# Nanobody edits against a DinB-like domain-containing protein

The target, a DinB-like domain-containing protein from Sphingobacteriaceae: MKTVGDVIHTEIETVVNGYPWYGSSVREILSQVDVRVVSERVGNAHSIKEILLHMTAWTEEVTARLRGNVASDPERGDWPDPSGYSWPDLTGLFQEAHSELKQAIAELREDQWDTFVSYEEDENPLITFRQTLTGLGQHHTYHLGQIAILNKQLSKTERL

The starting nanobody: QVQLVESGGGLVQAGGSLRLSCVVSGSVDSILKKGWYRQAPGKQRELVAAILSPFGPAYVDSVKGRFTISKDNAKKTVYLQMNSLKPEDTADYFCNLFWSGKEKGSVWGQGTQVTVSS

Structure prediction before any mutation:
């Protein structure tokens, strides 16, 4: 019999490392990224490096919330500067953040999944841990689409 | 300085609809929560709906399926579409922004009254 924790683990793991029904996982798309273009921007849009570090930052913040911390911006910032990191450094940071998230998921009891995320001076609850994990999976998929299209467009230009 | 101005309230019959608007003036760093709250006479203010960065909207159970929160970043506006209104939705409705980064803060609008008659 599957627990809520097992379902949540499976859903986020499918998004990141598995075979989601809608297309490619995070791991698959990141493996296809052309490292020559990871720092390039199209207009005012974020680069592939910036998007990946943003995904990492929010994975870390969600992990902190599951462990009882009051909601805030990620410690790294919302859109941290990826300067000074190589592409393998950034993919490694994301993998580490996801591993820590899975550990936090495994630490939760079944009765904690309906716990509300705390905001400082929170007067009434709005979003649960369970809903937060659903949102993180959606957030990953949203940004992964951005990475995939940027990679396809920018790699085409670089070959010419 | 950040200011919020709500509008769109009024008197409406049960089953009707209203759309509230919250126009944001000024600049705020990374906003963590964009929320609509309400306060009925003699009751505590309650959160109704919020957009929680970087995630999507969330609602209290009493309004799910009837209310929709949305935003228009170009117009710096947060909306609350209220459908299938009930007399128990009668309240002052307040827009709130909350941010947490270099410096924490929040700001409230002055409110807009919604009255739902039977």

The site combines helical target residues, including Trp58, Val62, Gly135, Leu136 and His139, with loops carrying Ser72 and the acid-rich stretch from Tyr119 to Ile127. The nanobody initially meets the helices through Pro54 and Phe55 in CDR2, while its other CDR and framework contacts reach the loops.

All structures and binding outcomes here come from computation, not experiment. Numbering is sequential along each chain, with no antibody scheme. Each variant is made from, and compared with, the best design so far, called the template.

## 1. S30V

S30V in CDR1 is predicted to bind worse. The binder's Ser30 only grazes the target's Asp73 and Asp78, and the valine variant cannot be placed reliably. A nonpolar side chain may suit these acidic neighbours poorly.

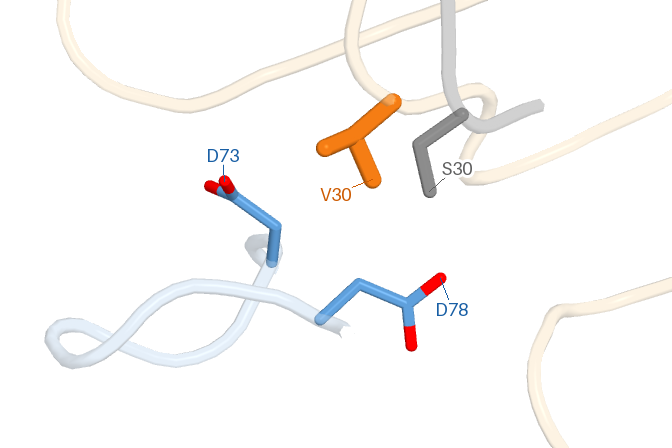
S30V near target Asp73 and Asp78, with the old side chain gray, the new one orange and target residues blue. The close-ups each come from a single predicted structure, whose polar contacts are dashed; the text goes by what most predictions agree on, which may be fewer bonds.

## 2. S30N

S30N ranks about level with the template, which stays. Asparagine remains at the fringe of the same target aspartates, so a longer polar side chain seems tolerated but adds nothing.

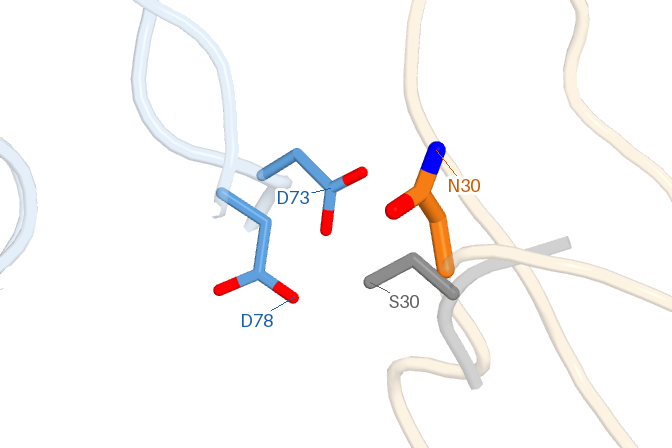
S30N beside target Asp73 and Asp78.

## 3. S53F

S53F in CDR2 is predicted to bind far better and becomes the template. Serine hardly reaches the target's Trp58, whereas phenylalanine packs against Trp58 and His139, and its backbone hydrogen-bonds to Arg65. The ring plausibly fills an aromatic patch that serine leaves open.

The pose also shifts. Binder Leu32 moves from target Tyr119 to Trp58, while Lys33 gains Tyr119 and Leu52 gains Ala71. Binder Pro54 leaves His139, and Phe55 leaves Val62.

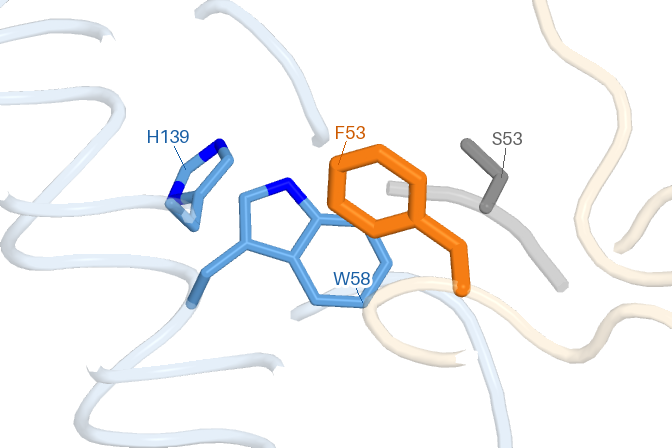
S53F with target Trp58 and His139.

## 4. K104S

K104S in CDR3 ranks lower. The lysine's initial salt bridge to target Glu120 is already absent in the template, and both lysine and serine merely brush that residue. Contacts do not explain the drop, though longer-range attraction to the acidic loop may matter.

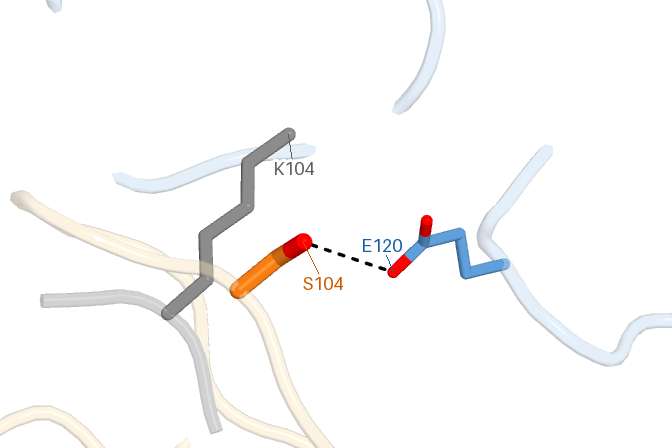
K104S near target Glu120.

## 5. F55Y and F98P

Together, F55Y in CDR2 and F98P in CDR3 rank higher, and both are carried forward. Tyr55 keeps phenylalanine's packing on target Ile127, Gln131 and Gly135, but not Thr134. Pro98 rests against target Tyr119, whereas Phe98 only skims Glu121.

Binder Ile31 also gains Trp58, Leu32 regains Tyr119, and Lys33 forms a salt bridge with Asp122. A closer fit around Tyr119 may help, but neither edit can be credited alone.

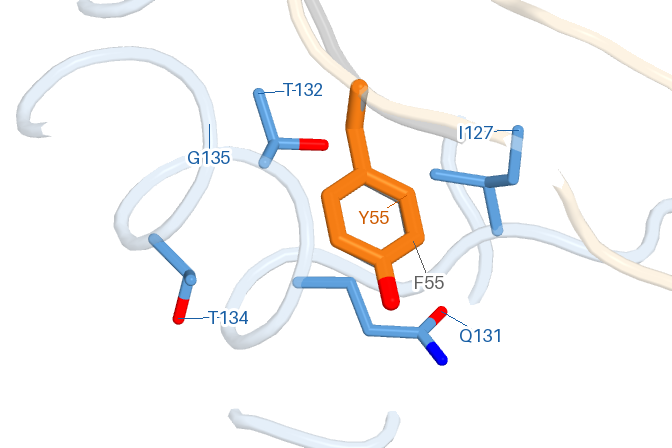
F55Y with target Ile127, Gln131, Thr132, Thr134 and Gly135.

## 6. I31D

Predicted binding is worse with I31D in CDR1. Isoleucine packs against target Trp58 and Asp78; aspartate gives up that packing and puts a negative charge near Asp78, probably causing repulsion. Binder Leu47 also loses its backbone hydrogen bond to target Asn124.

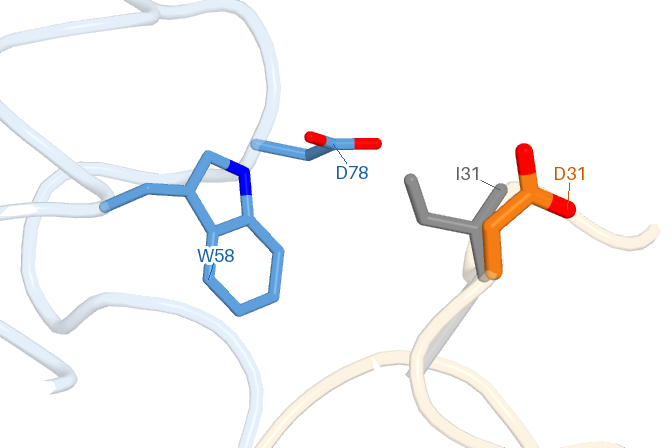
I31D beside target Trp58 and Asp78.

## 7. Y55L

Y55L ranks far lower. The binder's tyrosine lies across target Ile127, Gln131 and Gly135, but leucine yields no trustworthy pose. Hydrophobicity alone seems insufficient: a broad, flat ring may fit better over the surface that glycine leaves exposed.

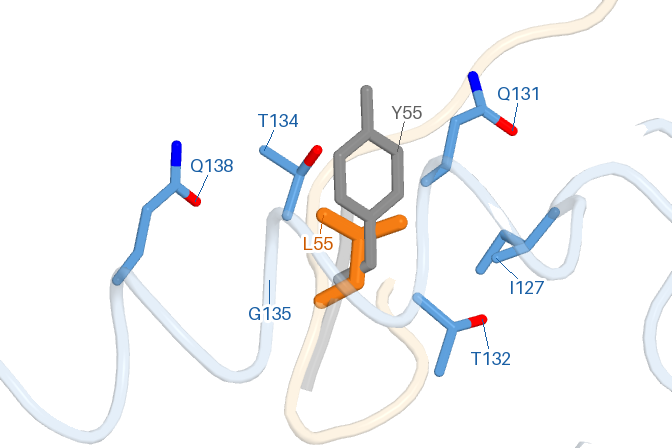
Y55L with target Ile127, Gln131, Thr132, Thr134, Gly135 and Gln138.

## 8. Y59R and S106K

Y59R in CDR2 with S106K in CDR3 is predicted to bind far worse. Binder position 59 makes only marginal contact with target Leu126 either way. Lys106 replaces serine's hydrogen bond to target Glu121 with a salt bridge to Glu123.

Binder Lys33 and Tyr37 switch from Asp122 to Glu123 too, and Leu47 loses its bond to Asn124. The original pairing with this loop may be worth more than an added salt bridge, though the edits' effects cannot be separated.

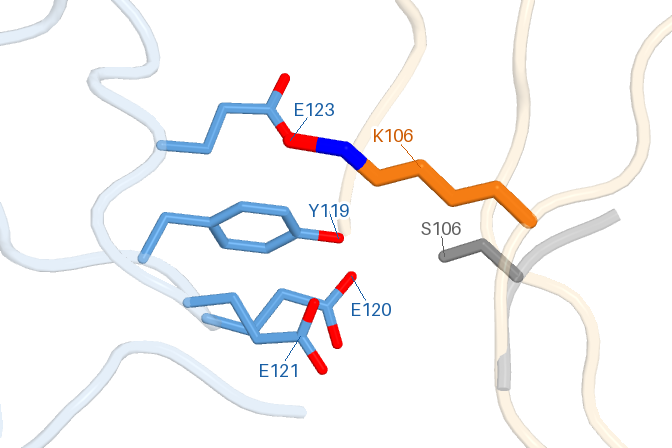
S106K with target Tyr119, Glu120, Glu121 and Glu123.

## 9. L52W and Y59L

The CDR2 pair L52W and Y59L ranks far lower. Leu52 packs against target Ala71 and Val117; tryptophan instead lies against Tyr119, Pro125 and Ile127, hydrogen-bonding to the Pro125 backbone. Leu59, like tyrosine, scarcely meets target Leu126.

Despite new contacts elsewhere, binder Leu32 loses Trp58, Leu47 loses its Asn124 bond and Ala58 loses Ile127. The bulky indole may unsettle its neighbours, but Y59L could also contribute.

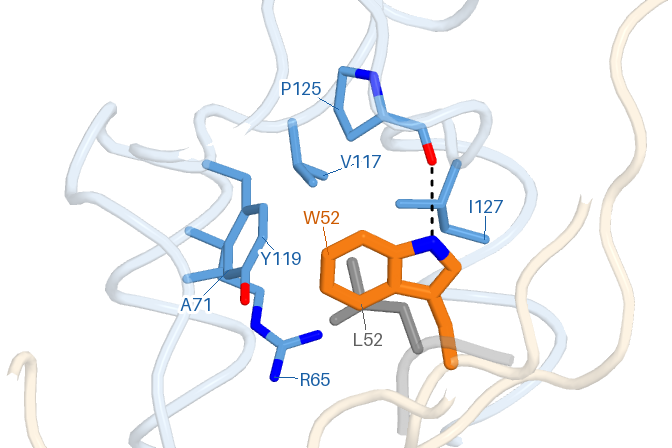
L52W with target Arg65, Ala71, Val117, Tyr119, Pro125 and Ile127.

## 10. S30T and Y55H

Combining S30T with Y55H gives a lower rank. Ser30, which hydrogen-bonds to target Asp73 in this template, gives way to a threonine that bonds to and packs against Asp78. His55 keeps target Ile127 and Gln131 but misses Gly135, and binder Ile31 loses Trp58. The smaller ring may cover the helix less well, although either edit could be responsible.

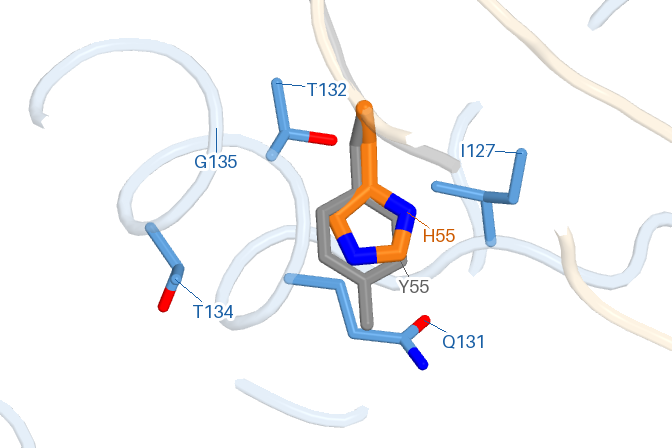
Y55H with target Ile127, Gln131, Thr132, Thr134 and Gly135.

## 11. P54Y and Y55N

With P54Y and Y55N in CDR2, predicted binding is far worse. In the template, Pro54 nestles against target Val62, Gly135 and Leu136, beside Tyr55. The variant has no dependable pose, so crowding at 54, lost loop rigidity and the missing ring at 55 are only possible explanations.

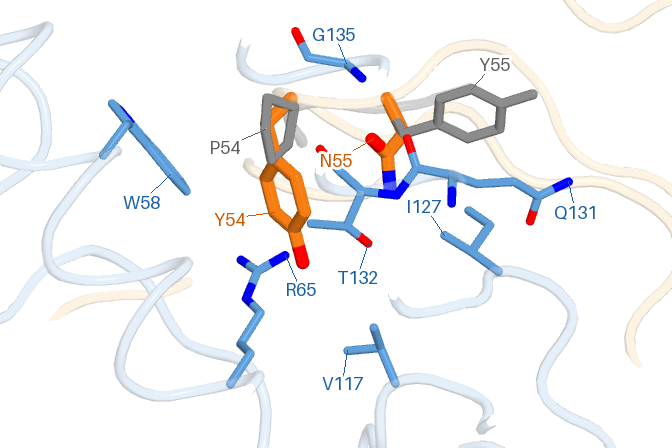
P54Y and Y55N laid onto the earlier design's pose, with target Trp58, Arg65, Val117, Ile127, Gln131, Thr132 and Gly135.

## 12. L32N

L32N in CDR1 ranks lower. Leucine spans target Trp58, Ser72 and Tyr119; asparagine keeps only Trp58 and adds a hydrogen bond to Asp78. Binder Lys33 also loses its salt bridge, and Ile31 and Tyr55 lose some packing. The new polar bond apparently cannot replace a nonpolar link between the target's aromatic residues.

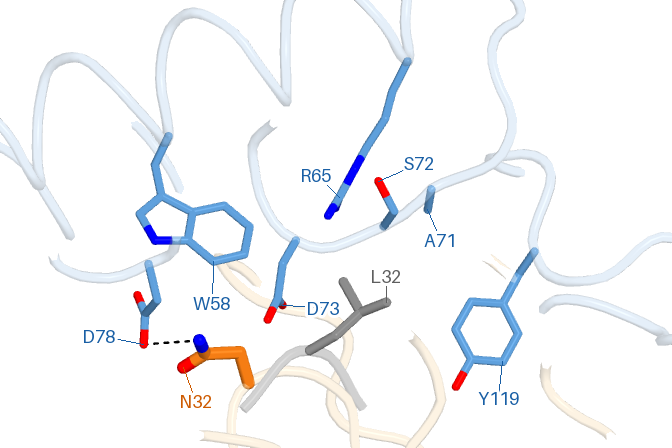
L32N with target Trp58, Arg65, Ala71, Ser72, Asp73, Asp78 and Tyr119.

## 13. F53L

F53L is predicted to bind far worse. Leucine retains target Trp58 and the backbone bond to Arg65, but loses His139. The pose shifts, detaching binder Ser30 from Asp73, Ile31 from Trp58 and Leu32 from Ser72. As with serine, the result suggests that a ring reaching both Trp58 and His139 matters here.

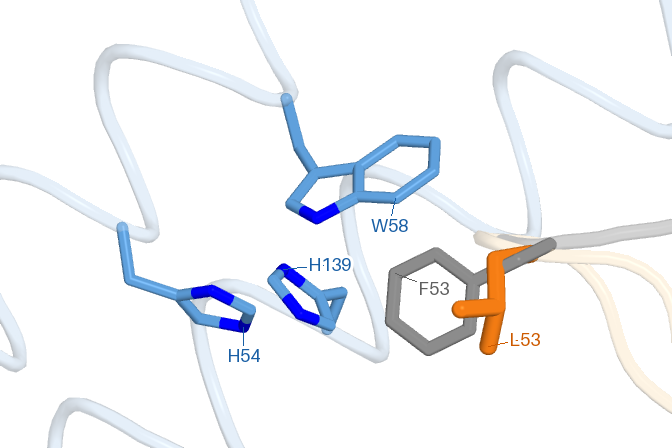
F53L with target His54, Trp58 and His139.

## 14. K33V

K33V in CDR1 ranks far lower. Valine still packs against target Tyr119 but cannot form lysine's salt bridge with Asp122. Binder Tyr37 loses its hydrogen bond to that aspartate, while Ile31 and Leu32 lose aromatic contacts. The lysine probably secures the acidic loop and helps position CDR1.

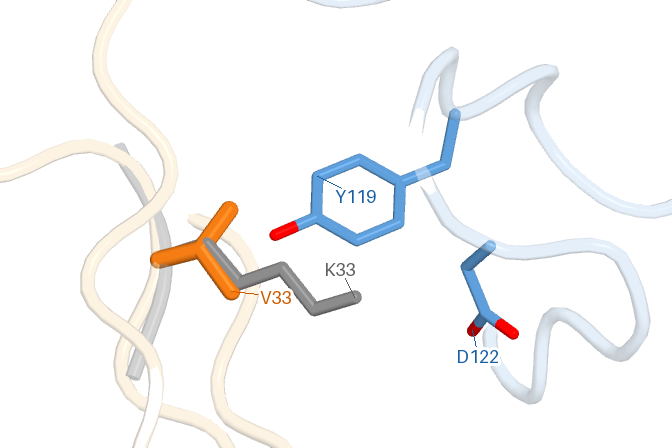
K33V with target Tyr119 and Asp122.

## 15. G101A

G101A in CDR3 leaves predicted binding about unchanged and is not kept. Glycine's backbone hydrogen-bonds to target Asp73, whereas alanine sits loosely by Ser72 and Asp73. Binder Leu47 also loses its Asn124 bond, suggesting that neither bond is essential.

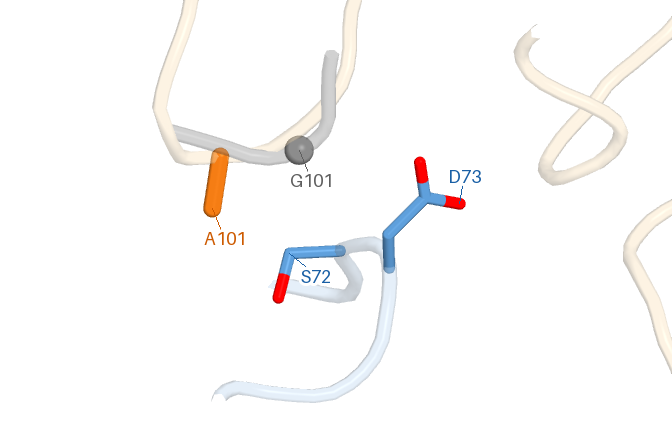
G101A near target Ser72 and Asp73.

## 16. S30P and A58L

S30P in CDR1 with A58L in CDR2 ranks far lower and gives no reliable pose. Proline lacks the hydroxyl of Ser30, which bonds to target Asp73. Leucine may be too large where binder Ala58 fits against target Leu126 and Ile127. Either change, or both, could account for the drop.

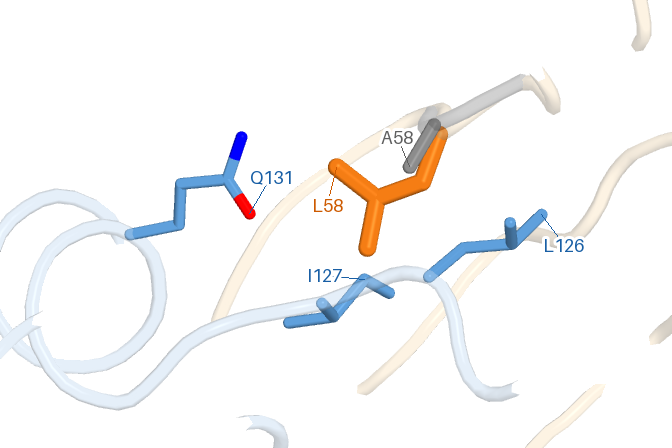
A58L laid onto the earlier design's pose, with target Leu126, Ile127 and Gln131.

## The resulting design

Variant 5, carrying S53F, F55Y and F98P, is the best overall. It ranks far higher than the start, with a confidently predicted interface.

Its sequence: QVQLVESGGGLVQAGGSLRLSCVVSGSVDSILKKGWYRQAPGKQRELVAAILFPYGPAYVDSVKGRFTISKDNAKKTVYLQMNSLKPEDTADYFCNLPWSGKEKGSVWGQGTQVTVSS

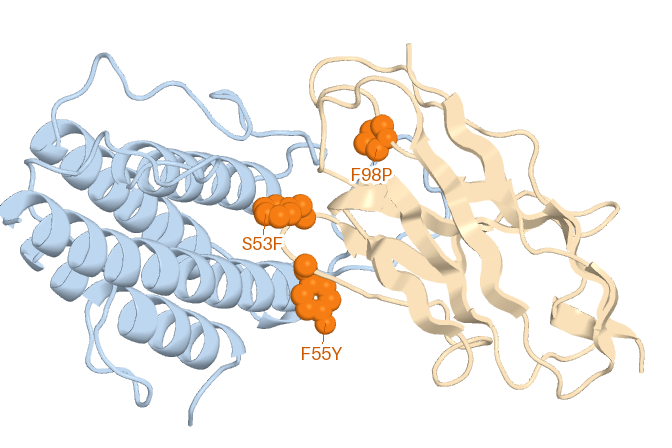
The final complex, with the target pale blue, the binder pale orange and side chains that differ from the start as orange spheres.

## What this target wants

The predictions favor aromatic CDR2 side chains against the helices: phenylalanine at binder position 53, reaching target Trp58 and His139, and tyrosine or phenylalanine at 55, over Ile127, Gln131 and Gly135. Leucine substitutes poorly at both.

In CDR1, they favor nonpolar Ile31 and Leu32 against target Trp58, and Lys33 paired with Asp122, supported by framework Tyr37. Binder position 30 appears to prefer a small polar residue, and Lys104 is worth keeping despite its slight contact. Binder Leu52, Pro54, Ala58, Pro98 and Ser106 are sensible defaults, though tested only in paired edits.

The predictions argue against negative charge near target Asp78, against removing the partner of Asp122, and, more tentatively, against added bulk at binder positions 52, 54 and 58. Several lower-ranked variants gain a hydrogen bond or salt bridge, so a new contact looks worthwhile only when the existing packing and charge pairing survive.